The target is a DUF3365 domain-containing protein from Pseudomonadota. The site of interest spans several strands and the helices and loops beside them.

Target sequence: MYKKLTITLFAAIISLPVLASDDVTEARALIKQFGSTLKGQLVGAMKEGGPVKALKFCNVRAPGIASDTAASSGWEVGRTSLKIRSKENAPDAWELGVLEQFESKKASGADPAKLDFSEVVESNGKKIFRYMKAIPTEKACLKCHAAKVSPEVEAELKELYPDDKARGFKEGDIRGAFSLSKPL

The binder is a 124-residue nanobody that starts as: QVQLQESGGGLVQPGGSLRLSCAASGRTSSSYTMGWFRQAPGKGREFVASIRWRVGLTDYTDSVKGRFTISRDNAKNTMYLQMNNLKPEDTATYYCARSDGFRLYETADYYDHWGQGTQVTVSS

Folding the sequences together gives this model.
């Protein structure tokens, strides 16, 4: 009498949520590319003509860098803030909620340099991946974003950005966020 | 260089439906926002809806949420506004507009290109 012992291994299909998606990884890579390009050109403008040259760079050239990144990747890539300098960076309702949560988390002791958020939203029945990453205020930013700036910076801000709200920042404040979207 | 042409306006009874179209020419990029604005007699231009062309994110003024749907057909370079359950207060000239920025904008001043307008009249 031989007893067949059939050991059926049920591999439980554990559908665990993937903690980091390909979309989050791609968003972070695009932020690095976009941010490095902006910073490199901003630093160059600062060296060439100080904060006034840097303000002209942001006004004239920075939108083109965002557009080029979007064209090469299929994402929309930009920046937004609770205190905007340029009107085109005004947050939508979703972005506003995320920016407010970043401020709340910072107030509770979170490091602004580590704050991000992603969500899949629906619009007209279509799914869209959204990602935001906080931008901390660095010392170099204070030449144009502090409560007091030089008279020549003040004059240039009034000319280029008459409705500017992006003032009164201190080092370590949340200056704004990168904001990215991709259709799924 | 961008030209916008609205169509689909008309006279409709309360509770009726219309679909507006906005054909765009001079397409060079997908990173822009299109929107619908309306102007009733004796009033300023009012935001109705917008769509971010590349990603399809939409926004609506509160008074049209659930009744109006903005959409686009990228192959035809055409934006639409489906207007359902129309009310007398929806009577206006409807304008399509395009911003060279990609964010959803509610302020007419941010839009760089405008159509001629199409009349929508909701009356018994």
């Amino acid at each position: 009498m031989y007893k067949k012992l059939t050991i059926t291994l049920f591999a439980a299909i554990i559908s665990l949520p993937v903690l980091a998606s390909d979309d989050v990884t791609e968003a972070r890579a695009l932020i690095k590319q976009f941010g490095s390009t902006l910073k490199g050109q901003l630093v160059g403008a600062m060296k060439e003509g100080g904060p006034v040259k840097a303000l002209k760079f942001c006004n004239v050239r920075a939108p083109g860098i965002a557009s080029d990144t979007a064209a090469s990747s299929g994402w929309e890539v930009g920046r937004t803030s609770l205190k905007i300098r340029s009107k085109e960076n005004a947050p939508d309702a979703w972005e506003l909620g995320v920016l407010e949560q970043f401020e709340s988390k910072k107030a509770s002791g979170a490091d602004p340099a580590k704050l991000d958020f992603s969500e899949v939203v629906e619009s007209n029945g279509k799914k869209i991946f959204r990602y935001m990453k906080a931008i901390p205020t660095e010392k170099a930013c204070l030449k144009c974003h502090a409560a007091k700036v030089s008279p020549e910076v003040e004059a240039e801000l009034k000319e280029l950005y008459p409705d500017d709200k992006a003032r009164g920042f201190k080092e370590g404040d949340i200056r704004g966020a990168f904001s990215l979207s991709k259709p799924l | 260089q961008v030209q916008l042409q609205e169509s689909g306006g008309g006279l409709v009874q309360p509770g009726g439906s219309l679909r507006l179209s906005c054909a765009a020419s001079g397409r060079t990029s997908s990173s822009y926002t299109m929107g619908w604005f309306r102007q009733a007699p004796g009033k300023g231009r009012e935001f109705v809806a917008s769509i971010r062309w590349r990603v399809g994110l939409t926004d609506y003024t509160d008074s049209v949420k659930g009744r109006f749907t903005i959409s686009r057909d990228n192959a035809k370079n055409t934006m639409y506004l489906q207007m359902n359950n129309l009310k007398p207060e929806d009577t206006a000239t409807y304008y399509c507009a395009r911003s060279d920025g990609f964010r959803l904008y509610e302020t007419a001043d941010y839009y760089d290109h405008w159509g001629q307008g199409t009349q929508v009249t909701v009356s018994s």

Every structure and outcome here is a computer prediction, and nothing has been measured. Residues are numbered sequentially along each chain, without an antibody numbering scheme.

Binder T58, in CDR2, hydrogen-bonds to target S123 through both backbone and side chain, and rests against N124. Will T58Y let the binder engage the target more strongly?

Result: No, about as strongly, the prediction says, so the starting design stays. Tyrosine still meets target N124, but the bonds to S123 go, as do those from binder Y60 and I70 to N124. This polar network may be dispensable, or the ring may compensate for it.

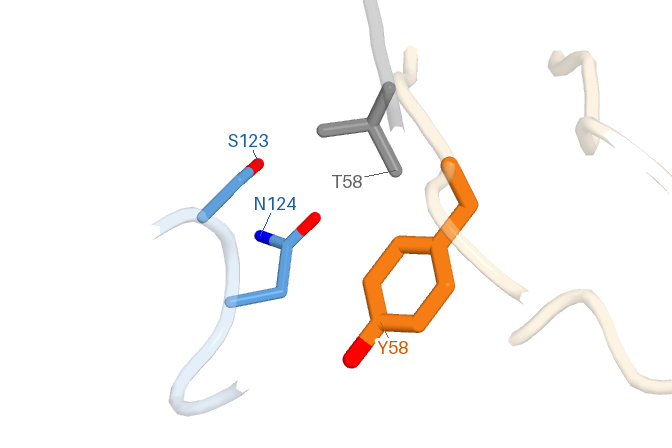
T58Y, with the old side chain in gray, the new one in orange, and target S123 and N124 in blue. These views use one predicted model apiece and draw its polar contacts as dashes; some don't hold up in repeat predictions, and the text doesn't count them.

Binder L104, in CDR3, has no lasting contact with the target. Is L104V an upgrade over the starting design?

Result: Yes, it's a predicted upgrade, and this becomes the best design so far. Valine makes no lasting contact either, so the interface does not explain the gain. Its branched side chain might help shape the loop.

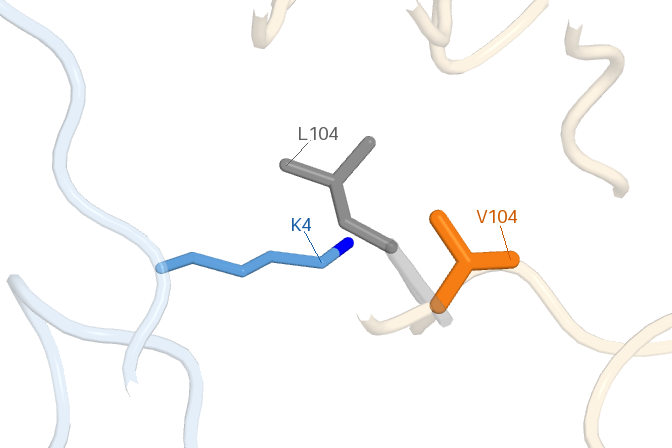
L104V, shown with target K4.

Binder D59, in CDR2, also lacks a regular partner on the target. Is D59W harmful or helpful?

Result: Neither, in the model, and D59 stays. Tryptophan reaches target D92 and binder R103 settles against target E88, while binder T58 loses a hydrogen bond to target S123. These changes may cancel.

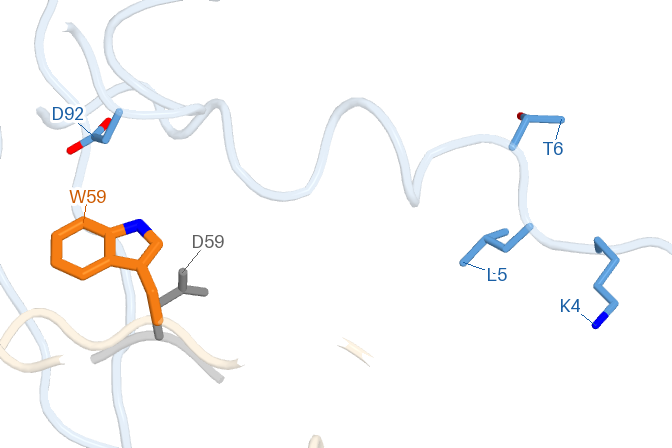
D59W, with target K4, L5, T6 and D92.

In the best design so far, CDR3 residue Y105 lies against target A90 and hydrogen-bonds to its backbone. How would you characterise the effect of Y105E?

Result: Neutral, with predicted binding unaltered, so the mutation is dropped. Glutamate only grazes A90, and binder R103 gains contact with target E88. The tyrosine's hydrogen bond seems to be worth little.

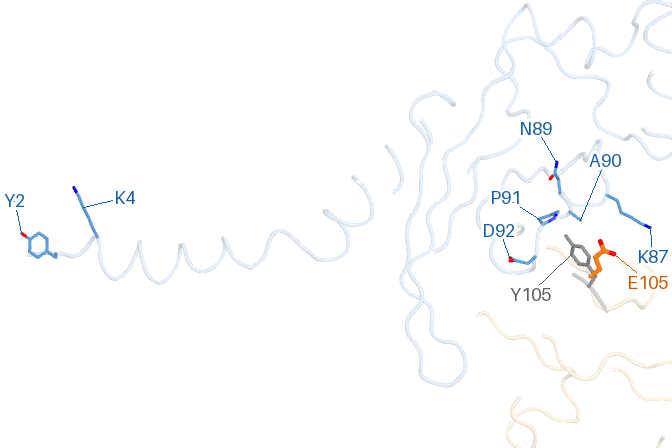
Y105E, with target K87, N89, A90, P91 and D92.

Binder L57, in CDR2, sits against target I128 and R130. Will L57M make the binder hold more strongly?

Result: No, about as strongly in the model, and leucine stays. Methionine keeps both contacts and adds target S123, so a long, flexible hydrophobic chain appears to fit. Elsewhere, binder Y60 and I70 lose their bonds to target N124, and binder R72 nears the similarly charged target K126.

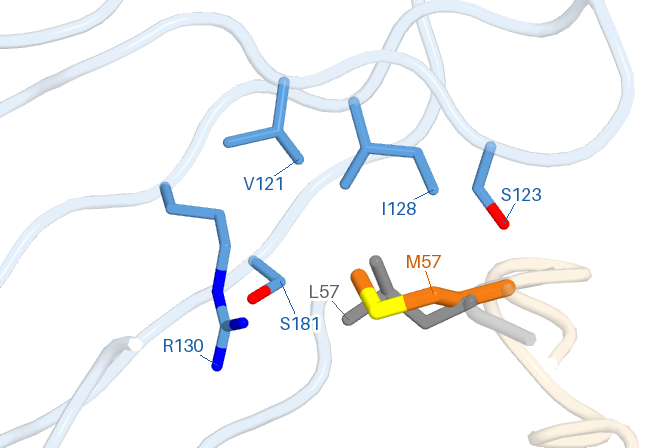
L57M, with target V121, S123, I128, R130 and S181.

The ring of binder F102, in CDR3, covers the target strand at E76, V77 and G78. Is F102R an upgrade over the best design so far?

Result: No, it's predicted to be a sideways move and is not kept. Arginine contacts only E76, and hydrogen bonds from binder R54 to target A70 and binder T58 to target S123 disappear. A positive charge near the acidic E76 may offset these losses.

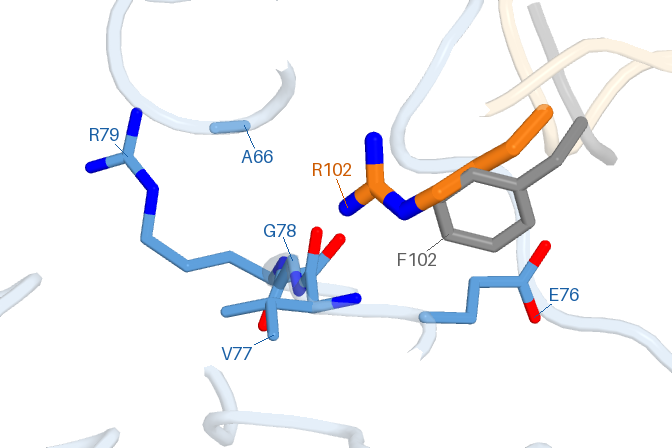
F102R, with target E76, V77, G78 and R79.

Binder G56, in CDR2, just brushes target S123 and I128. Does G56S harm or help?

Result: Neither, by the prediction, and glycine stays. Serine touches target K126 and binder R52 leans on target E76, but these additions apparently count for little.

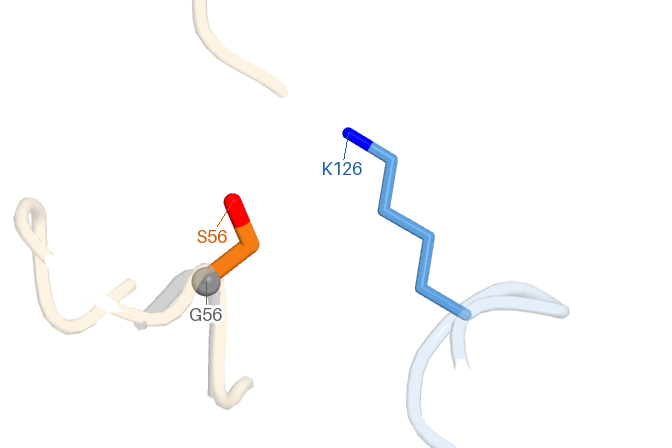
G56S, with target K126.

Take the same glycine, at the fringe of target S123 and I128. What effect does G56A have on binding?

Result: A neutral one, with computed binding unaltered and glycine again retained. Alanine skims the same residues, while binder R72 approaches the positive target K126. The position seems to accept a small side chain without profiting from it.

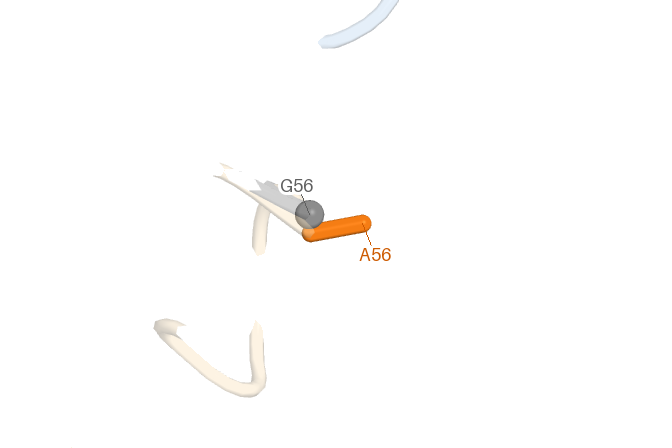
G56A, with no target residue near enough to be drawn.

Binder V55, in CDR2, nestles against target E76, S181 and P183. Will V55T let the binder engage more strongly?

Result: No, less strongly, according to the model, so valine stays. Threonine retains only E76. The two side chains have nearly the same shape, which suggests that the surface by S181 and P183 prefers a methyl group to a hydroxyl.

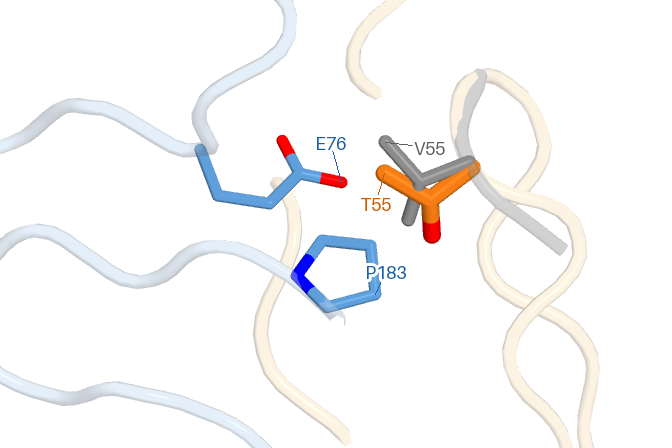
V55T, with the old binder overlaid on the new pose beside target E76 and P183.

Binder R103, in CDR3, forms a salt bridge with target E95, hydrogen-bonds to the target backbone at R79 and E88, and touches N89. Is R103Y an upgrade?

Result: No, it's a large predicted downgrade and is discarded. The binder can no longer be placed with confidence, so there are no new contacts to interpret. Tyrosine probably cannot replace a group that both pairs with an acid and donates hydrogen bonds in several directions.

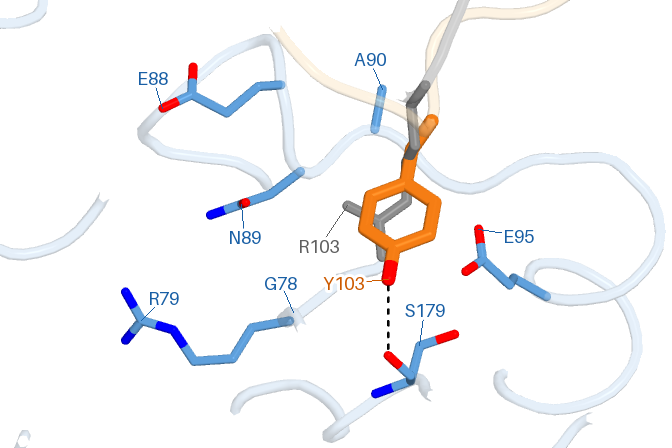
R103Y, with target R79, E88, N89, A90 and E95.

Return to binder F102, lying across target E76, V77 and G78. Is F102L harmful or helpful?

Result: Harmful, the model suggests, and it is not kept. Leucine makes only glancing contact with target E76, V77 and E88. Binder R103 trades its hydrogen bond to E88 for simple contact, and binder T58 loses a bond to target S123. Phenylalanine and arginine both offer reach and a flat end group, which may be what leucine lacks.

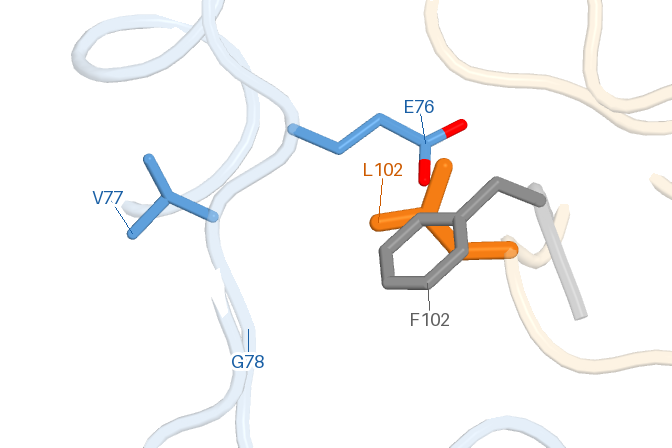
F102L, with target E76, V77 and G78.

Binder E106, in CDR3, holds no consistent contact with the target. How would you characterise E106S?

Result: Neutral, with no expected change in binding, so glutamate stays. Serine finds no partner either, and the charge here appears unimportant.

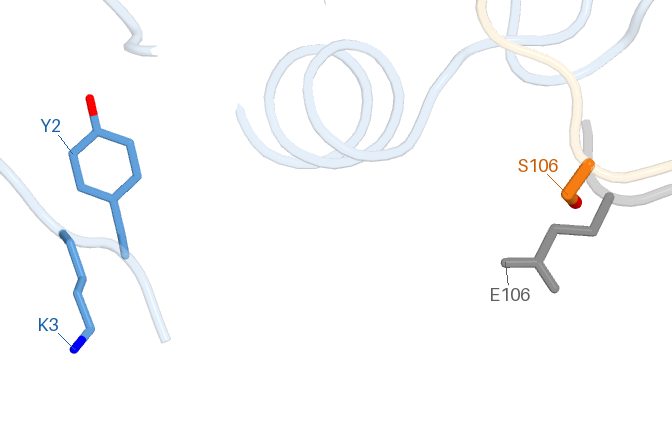
E106S, with target Y2 and K3.

Consider binder L57 again, against target I128 and R130. Will L57V give stronger engagement?

Result: No, weaker engagement is predicted, and leucine remains. Valine keeps I128 but loses R130. Binder V55 also leaves target S181, and binder R54 and T58 lose hydrogen bonds to target A70 and S123, respectively. Since methionine is tolerated, valine is probably too short.

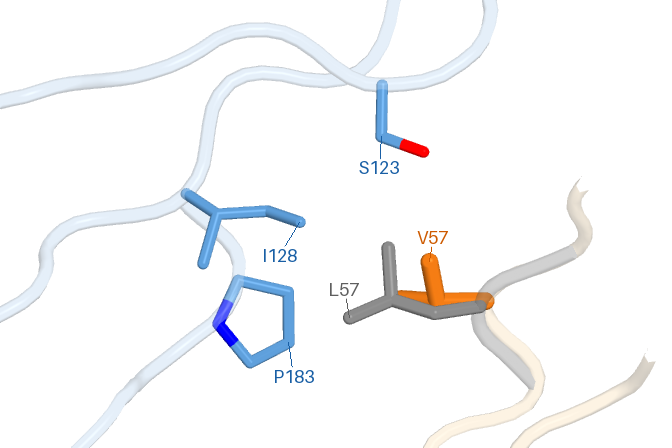
L57V, with the old binder overlaid on the new pose beside target S123, I128 and P183.

Binder Y105 still rests on target A90 and bonds to its backbone. Is Y105L an upgrade over the best design so far?

Result: Yes, it's a computed upgrade, and Y105L is carried forward with L104V. Leucine stays against A90 without the hydrogen bond, and binder T58 loses a bond to target S123. Given that glutamate brings no gain, compact nonpolar contact may be what suits this alanine.

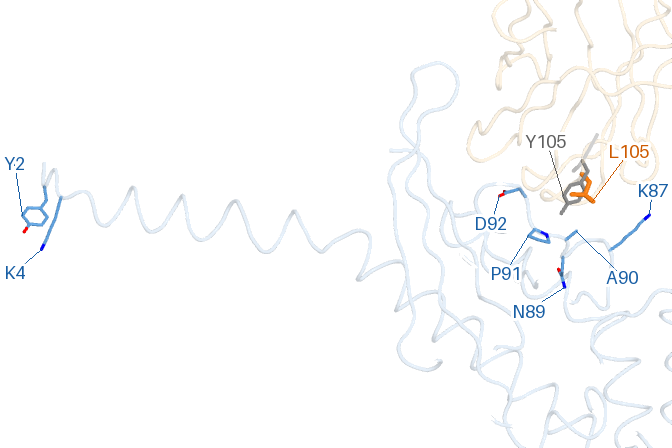
Y105L, with target K87, N89, A90, P91 and D92.

Binder R54, in CDR2, stretches along target A70, W75 and E76 and hydrogen-bonds to the A70 backbone. Does R54V harm or help?

Result: It harms predicted binding, so arginine stays. Valine merely skirts target G74, W75, E76 and P183. Binder V55 gains contact with target K182 and binder T58 regains its bond to target S123, but this apparently cannot make up for arginine's length and polar tip.

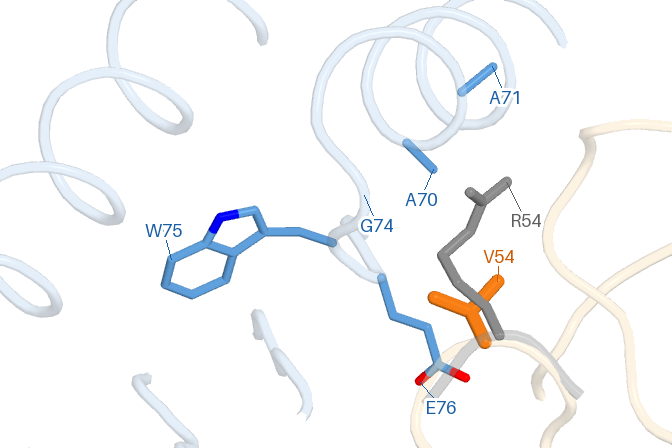
R54V, with target A70, A71, G74, W75 and E76.

With Y105L in place, binder F102 still covers target E76, V77 and G78. What effect does F102L have in this setting?

Result: An unfavourable one, as modelled binding suffers again and phenylalanine stays. Leucine holds only E76, although binder R103 gains contact with target T80. The repeat supports the idea that leucine covers this strand poorly.

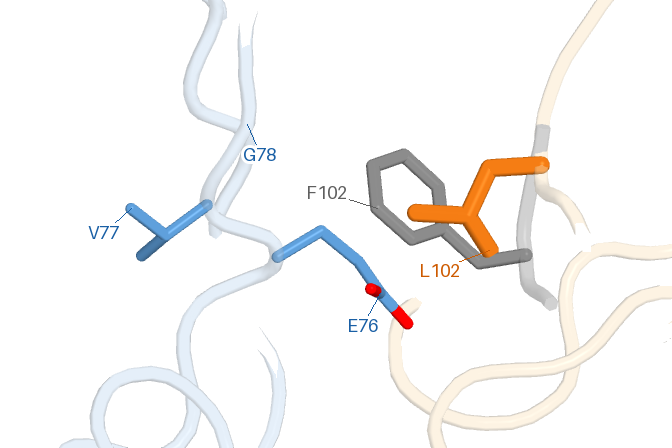
F102L in the design carrying Y105L, with target E76, V77 and G78.

Binder R52, in CDR2, now forms a salt bridge with target D92 and lies near the positive target R130. Will R52S let the binder engage more strongly?

Result: Yes, more strongly in the prediction, and the mutation is kept. Serine has no stable target contact, so the salt bridge and the like-charge pairing both vanish. Binder L105 now reaches D92, and binder D112 forms a salt bridge with target K87 as binder Y110 loses contact with it. Relief of repulsion, room for CDR3 to settle, or both may explain the gain.

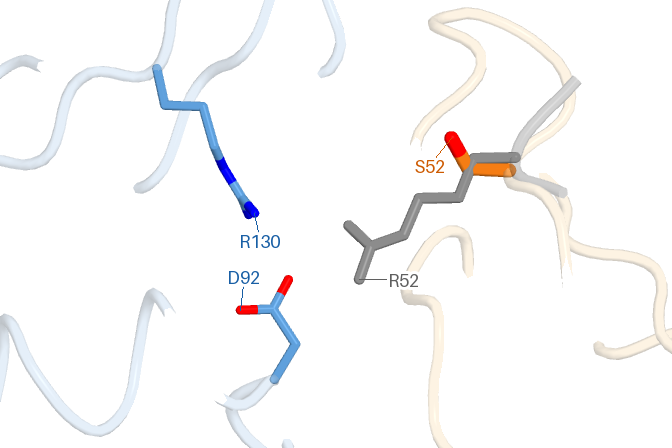
R52S, with target D92 and R130.

The best design overall is R52S/L104V/Y105L, predicted to bind far better than the start and placed on the target with confidence.

Its sequence is: QVQLQESGGGLVQPGGSLRLSCAASGRTSSSYTMGWFRQAPGKGREFVASISWRVGLTDYTDSVKGRFTISRDNAKNTMYLQMNNLKPEDTATYYCARSDGFRVLETADYYDHWGQGTQVTVSS

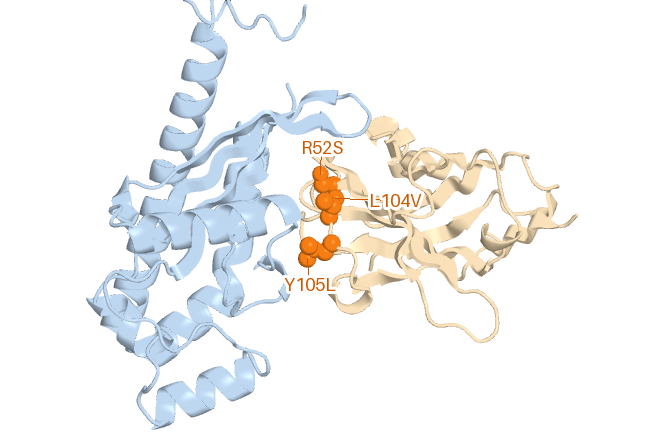
The whole final complex, with the target in pale blue, the binder in pale orange and the R52S/L104V/Y105L side chains as orange spheres.

What, then, does this target want? Above all, the predictions favour arginine at binder position 103, pairing with target E95 and bonding to the target backbone at R79, E88 and A90. Beside it, they favour a long side chain with a flat end at 102, such as phenylalanine over target E76 to G78. Leucine suits binder position 105, against target A90 and D92, and valine suits 104 for reasons the contacts do not reveal.

In CDR2, they favour R54 along target A70, W75 and E76, a nonpolar V55 against target S181 and P183, and leucine or methionine at 57 to span target I128 and R130. At binder position 52, near target R130, a small neutral serine is preferred to arginine.

The predictions argue against replacing R103 with tyrosine, shortening binder positions 54, 57 or 102, or making 55 polar. Binder positions 56, 58, 59 and 106 tolerate the mutations tried, but an extra contact there does not by itself improve predicted binding.